# Substitutions in a minibinder against a MarR family regulator

The target was a MarR family transcriptional regulator from Anaerostipes.

Target sequence: MKGFLKWISTISRFSKMQLDKEFREYGFNGSQHIYILKICEEPGVAQEDLLSAFNVNASNVTRALTHLEKENYIVRIQNKDNRRCYNIYPTQRARDVYPVIKDALKHWNSKILEEFTEEEKHQFIEFLARAGNHMLDFVYHR

Starting minibinder: MKKYSKKEEAVFSAFASVLADKNMSDKDKVSLLKNLIKSNPDVFDSLDDSQAKSLKALLKKKENKVKSQ

Co-folded model of the target and the binder:
Amino acid sequence: MKGFLKWISTISRFSKMQLDKEFREYGFNGSQHIYILKICEEPGVAQEDLLSAFNVNASNVTRALTHLEKENYIVRIQNKDNRRCYNIYPTQRARDVYPVIKDALKHWNSKILEEFTEEEKHQFIEFLARAGNHMLDFVYHR
Amino acid sequence: MKKYSKKEEAVFSAFASVLADKNMSDKDKVSLLKNLIKSNPDVFDSLDDSQAKSLKALLKKKENKVKSQ
Repeated sequence: MKGFLKWISTISRFSKMQLDKEFREYGFNGSQHIYILKICEEPGVAQEDLLSAFNVNASNVTRALTHLEKENYIVRIQNKDNRRCYNIYPTQRARDVYPVIKDALKHWNSKILEEFTEEEKHQFIEFLARAGNHMLDFVYHR
Repeated sequence: MKKYSKKEEAVFSAFASVLADKNMSDKDKVSLLKNLIKSNPDVFDSLDDSQAKSLKALLKKKENKVKSQ
């Protein structure tokens, strides 16, 4: 148990720092790339569904989408059934950068876990997912 | 160089994505595409833009199909 939260924070912070550097030339950062991925994978996703998908607050989602729309990565279309709801579509620029993002994540995942065997990688990811889902169940009373 | 701005290309791409969405009814597609046009008059109201005109025609054809059900 010693250092668990320390090491989670370390991995998260330095991963973001590296992704910020790699994505700078594309006009987004290591906190915004997840929106491009999700929207490319699920064109038309409701803006409200991004809140639960990433477990972030509404103002963070709105700020990220506003920036990505300004950079022409996404288009928001107002849903007639709810005037404050938007369906989010990727642009061709988003589709073009999608493989760049995927490759950057693949590279860093490989670097972080390179000292692990394949069995250890699978187990480590399983433990992280189990712990993360348990925390979400606790926080959101699921 | 291409005659479309980055914004115009983005909006046309979104229009195409809505049309191609296999999980959406034609009624919902028409509703979203009308809102896309309404929110982007600078893209769709140009008399000189044959792409915008073609997309409006496709929307009208789909709308007529929905009404004739």

Every structure and binding effect described here was computed, not measured, and may be mistaken.

## A10H

We began with A10H, and computed binding went down sharply. In the parent sequence, here still the starting minibinder, A10 sat in the first helix and rested against T91 in a loop of the target. With histidine there, the model could no longer place the binder reliably. Alanine's methyl group lets a helix lie very close to another surface, and an imidazole ring may simply have needed more room than this spot offered.

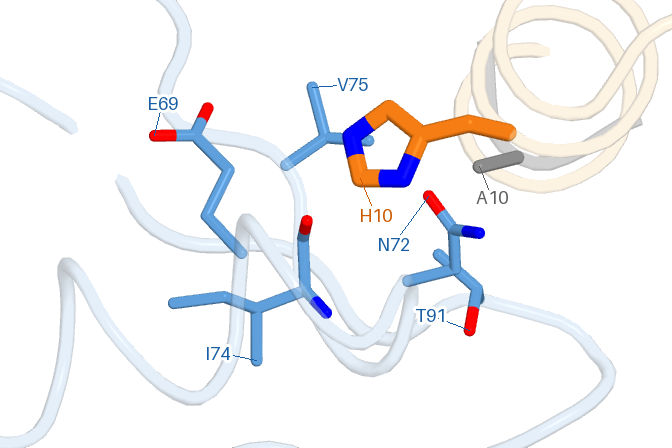
A10H near target residues N72, V75 and T91, with the old side chain in gray, the new one in orange and the target's residues in blue. In every panel, a dashed line is a polar contact in that particular model; some don't hold up in repeat predictions, and the text doesn't count them.

## L32V

L32V, in the binder's second helix, brought a large predicted loss. The leucine had lain against I77 and N87, both in strands of the target, whereas the valine design had no dependable bound arrangement. Valine is also hydrophobic, but it is shorter, and its branch near the backbone suits a helix less well. Being nonpolar was evidently not enough, and reach or shape probably mattered too.

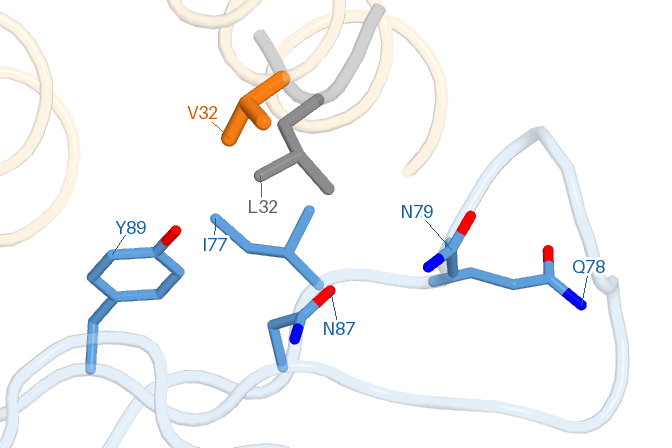
L32V beside target residues I77, N87 and Y89.

## V18Q

With V18Q, the design was much less likely to bind, by the model. V18, on the binder's first helix, had leaned on the target's Y89, and after the substitution the position of the binder became uncertain. A tyrosine ring offers a good surface for a compact nonpolar group. Glutamine is longer and ends in an amide that needs hydrogen bond partners, so it was plausibly a poor replacement.

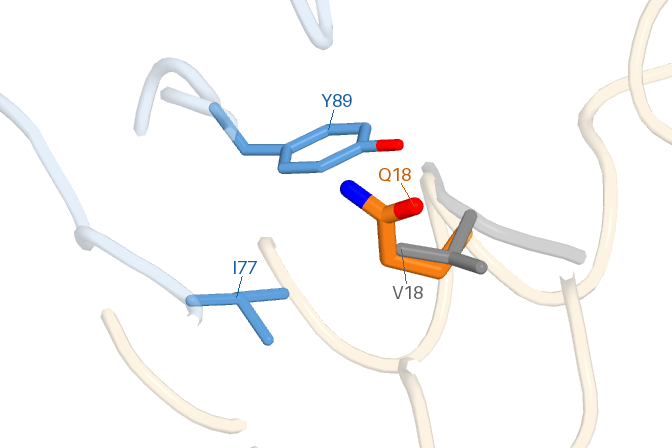
V18Q laid onto the earlier design's pose, with target residues I77 and Y89.

## A14E

The A14E design was far inferior by the score. A14, one helical turn from V18, had touched V75 on a target strand, and the glutamate version yielded no trustworthy complex. The substitution added both bulk and negative charge opposite a hydrophobic side chain. Crowding, or the cost of drawing a carboxylate out of water, could have caused the loss, and this design did not separate the two.

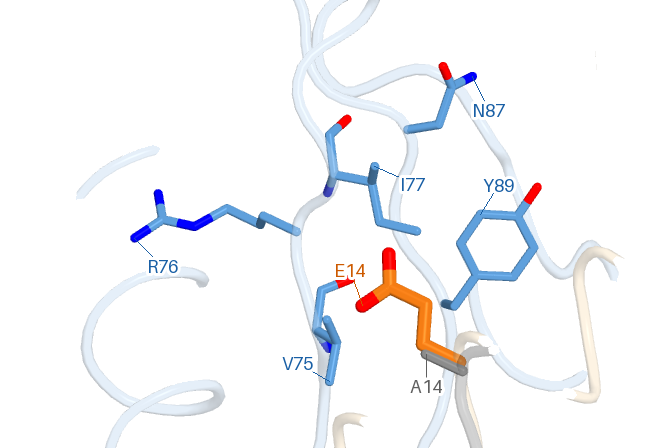
A14E laid onto the earlier design's pose, near target residues V75, I77 and Y89.

## K7R

K7R left computed binding essentially unchanged. The lysine in the binder's first helix had only grazed N72 in a target loop, and the arginine did the same. Elsewhere, the binder's L32 picked up a contact with the target's N79, with no evident benefit. One long, positive side chain seemed to stand in for another, and the parent sequence was kept.

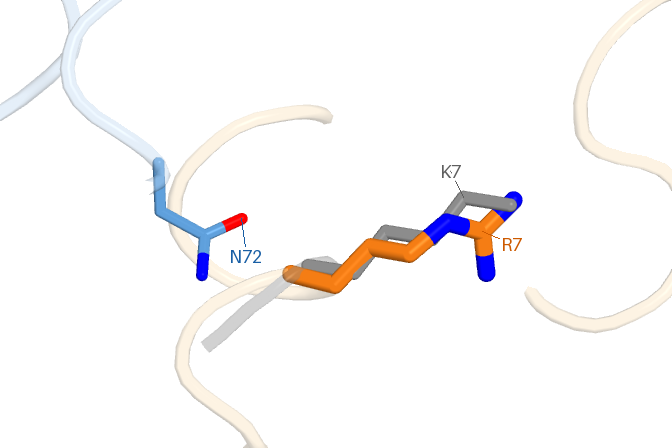
K7R next to target residue N72.

## S54E

S54E produced neither a predicted gain nor a predicted loss. This position lay in the binder's fourth helix, where neither serine nor glutamate had any consistent contact with the target. The new negative charge presumably had nothing on the target to attract or repel, and we stayed with serine.

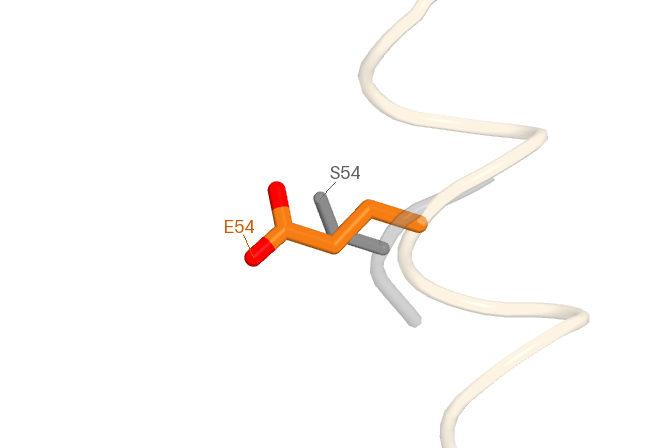
S54E, with no target residue close enough to be drawn.

## L36D

Computed binding fell steeply with L36D. In the binder's second helix, L36 had joined L32 against the target's I77, but with aspartate the model found no convincing way to bring the proteins together. Leucine against isoleucine is a classic hydrophobic pairing. Aspartate is short and charged, so it probably gave up much of that nonpolar surface while adding a group that prefers water.

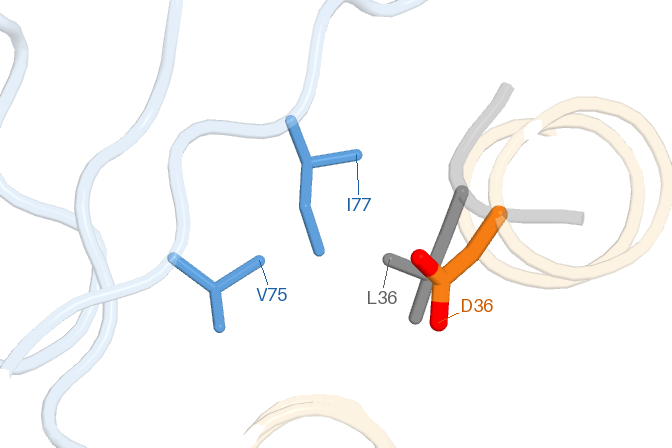
L36D facing target residues V75 and I77.

## N35D

N35D made the design far less likely to bind, by the model. N35, also in the binder's second helix, had formed a hydrogen bond with the backbone of the target's Q78, and the aspartate design could not be positioned with any assurance. The two side chains are almost the same shape, but asparagine can donate a hydrogen bond, while ionized aspartate can only accept one. If the partner was a backbone carbonyl, the substitution would have turned an attraction into a repulsion.

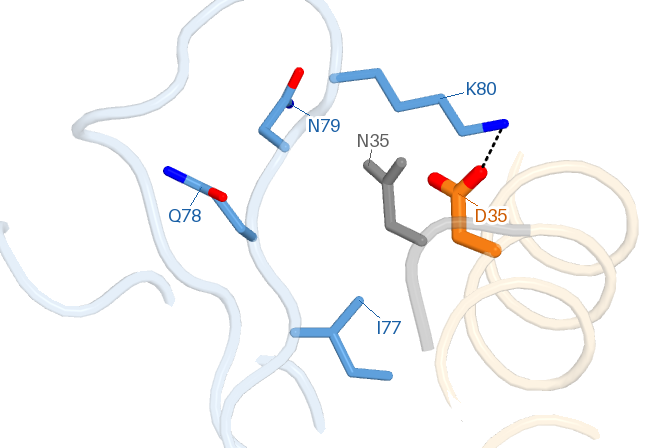
N35D alongside target residues I77, Q78, N79 and K80.

## K7A

For K7A, the result was a large predicted loss. The binder's lysine had made only glancing contact with the target's N72, yet with alanine the modelled complex became unreliable. The contacts did not explain this. Since arginine had been tolerated, length or positive charge may have mattered here, perhaps within the binder itself.

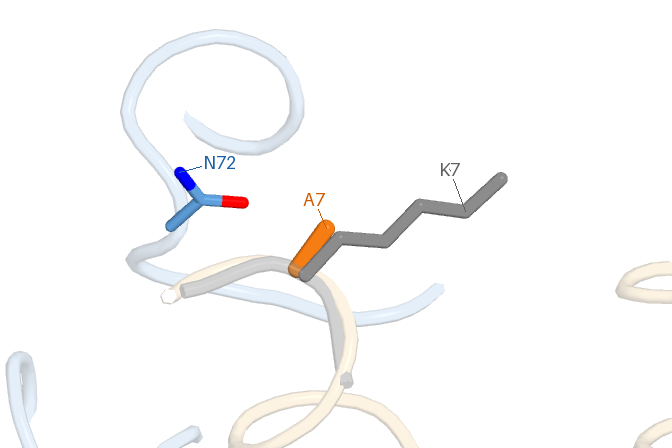
K7A laid onto the earlier design's pose, with target residue N72.

## S39Q

The S39Q design was superior by the score. S39, in the binder's second helix, had made no lasting contact with the target, whereas glutamine formed hydrogen bonds to the backbone of the target's R76 and Q78. The longer side chain probably spanned a gap that serine could not. Its amide can both donate and accept, which suits the exposed backbone groups along a strand. This design became the parent sequence.

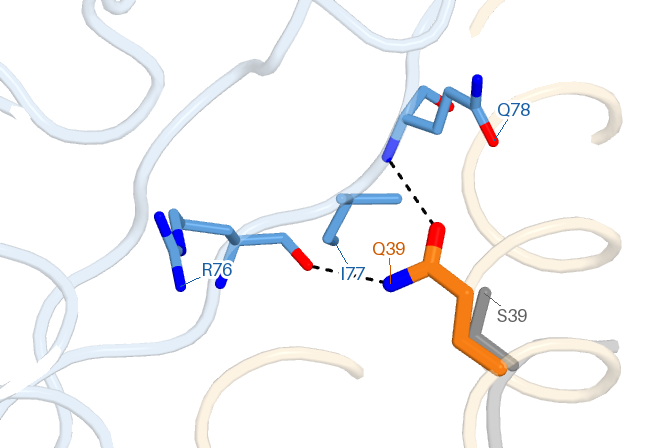
S39Q beside target residues R76, I77 and Q78.

## K6P

With K6P, the design was about as likely to bind as the parent sequence, by the model. K6, at the start of the binder's first helix, had rested against the target's N72 and stood close to the like-charged R93. Proline removed that positive charge but only brushed N72. Relief from repulsion may have offset the reduced contact, or neither may have mattered much. Proline is also often tolerated in the first turn of a helix. The substitution was not carried forward.

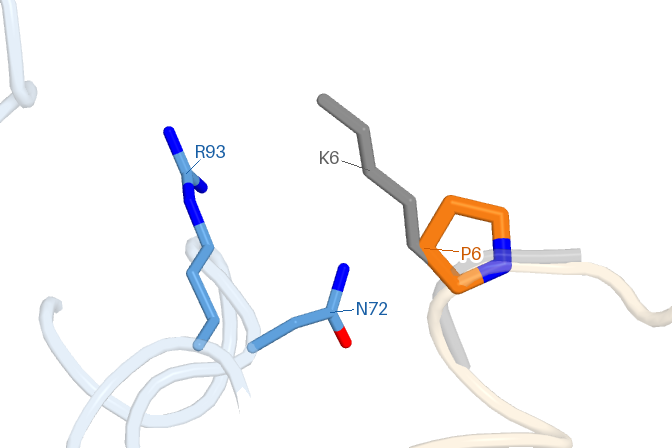
K6P near target residues N72 and R93.

## M24H

M24H sent computed binding up by a wide margin. M24, in a binder loop, had just skimmed the target's Y89, while histidine settled against G44 in a target loop. Glycine has no side chain, so a flat ring can come close to its backbone.

Contacts also shifted along the binder's first helix. S13 now met the target's T91 and Q92, S17 formed a hydrogen bond to the backbone of the target's P90, and K6 lost its close fit against the target's N72. The gain may therefore have come from a reseating of the helix as well as from the histidine's own contact. This design, which also carried S39Q, became the parent sequence.

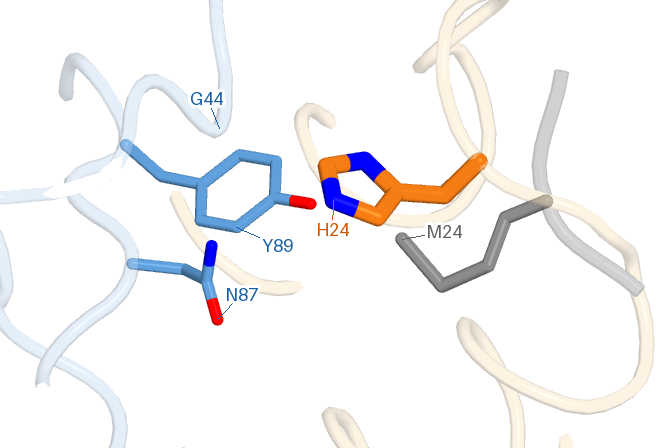
M24H with target residues G44, N87 and Y89.

## I37V

By the score, I37V was level with the parent sequence. Although position 37 adjoined L36 in the binder's second helix, neither isoleucine nor valine engaged the target consistently. Neighbors in a helix point in different directions, which probably made this small trim harmless. The binder's D28 gained a contact with the target's K80, but without a clear benefit, and isoleucine was retained.

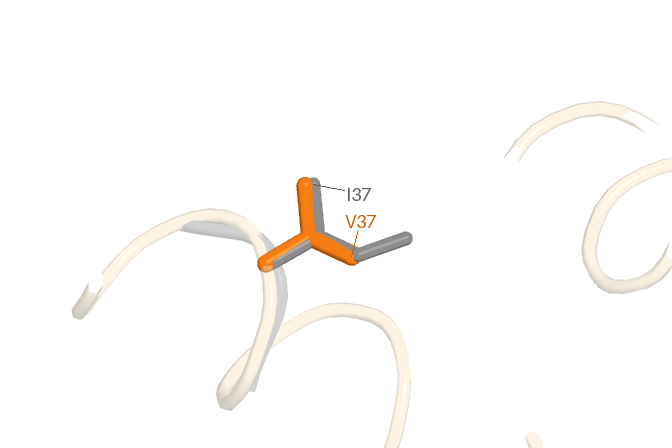
I37V, with no target residue near enough to be shown.

## L36A

A large predicted loss followed L36A. The binder's alanine still touched the target's I77, as leucine had, but a methyl group covers far less surface. Unlike aspartate at this position, alanine added no charge, and it is very comfortable in a helix. Together, the two designs suggested that leucine's hydrophobic bulk was what counted, and that a contact could persist while losing much of its value.

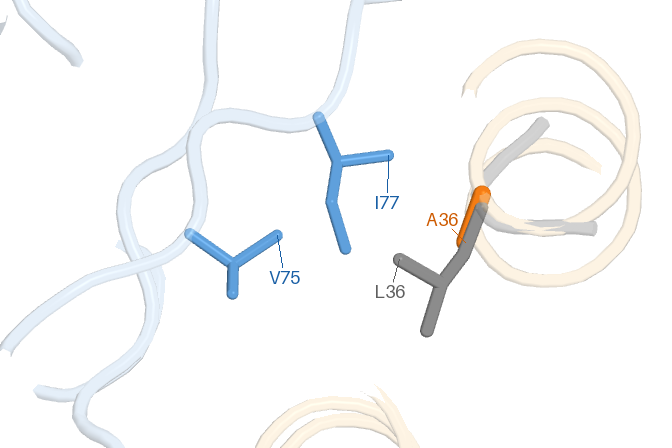
L36A opposite target residues V75 and I77.

## N40Y

Computed binding held roughly steady with N40Y. N40, in the loop after the binder's second helix, had no regular partner on the target. Tyrosine formed a hydrogen bond to the target's E69 and lay against its V75. These looked like sensible interactions, and the contacts did not explain why they brought no gain. A hydrogen bond exposed to water can be worth little, since it replaces bonds to solvent. The parent sequence stayed as it was.

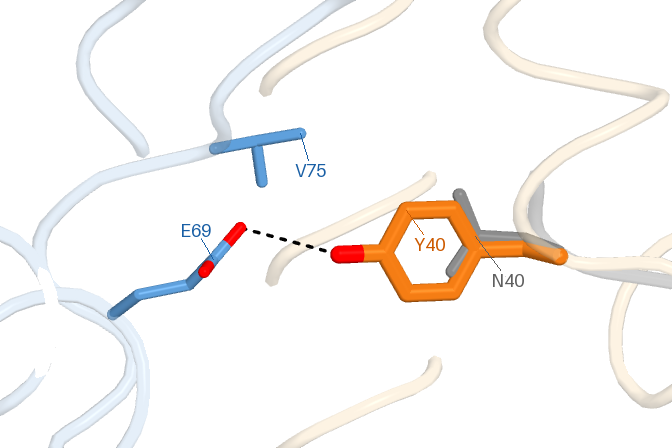
N40Y with target residues E69 and V75.

## K7R with S39Q and M24H

K7R, now made in the parent sequence carrying S39Q and M24H, again gave no appreciable predicted gain or loss. The binder's arginine, like its lysine, lightly touched the target's N72. The two residues thus appeared interchangeable in both backgrounds, and lysine remained.

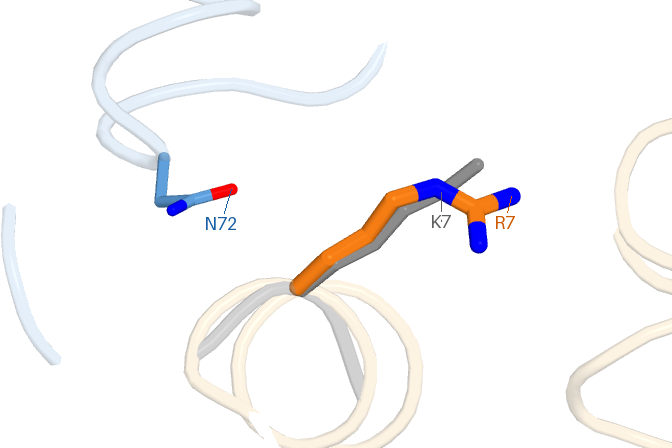
K7R beside target residue N72.

## What the predictions favored

The best design overall carried S39Q and M24H. It was far superior to the starting minibinder by the score, and its interface was predicted with confidence.

Final minibinder: MKKYSKKEEAVFSAFASVLADKNHSDKDKVSLLKNLIKQNPDVFDSLDDSQAKSLKALLKKKENKVKSQ

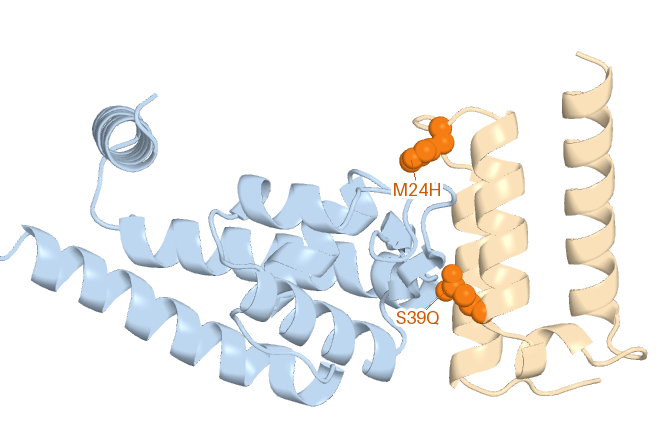
The whole final complex, with the target in pale blue, the binder in pale orange and the side chains that differ from the start as orange spheres.

The predictions favored a close, largely nonpolar fit over the target's V75, I77 and Y89. On the binder's first helix, that meant small alanines at position 10, against the target's N72 and T91, and at position 14, against V75, with a compact valine at position 18 against Y89. On the second helix, it meant full-sized leucines at positions 32 and 36 over the target's I77, with L32 also reaching N87 and Y89.

Around that patch, the model favored neutral amides on the binder that met the target's backbone, with N35 bonding to Q78, and Q39 to R76 and Q78. It also favored histidine at binder position 24 against the target's G44. In the final complex, the binder's S13 formed a hydrogen bond to the target's Q92 backbone, S17 to the P90 backbone and R95, and D21 to Y89, while S31 lay against K80, although these binder positions were never varied.

The predictions argued against enlarging the alanines, shortening the leucines, placing glutamine at position 18, or introducing acids at positions 14, 35 or 36. They also favored keeping a long, positive side chain at position 7, even though its contact with the target was faint.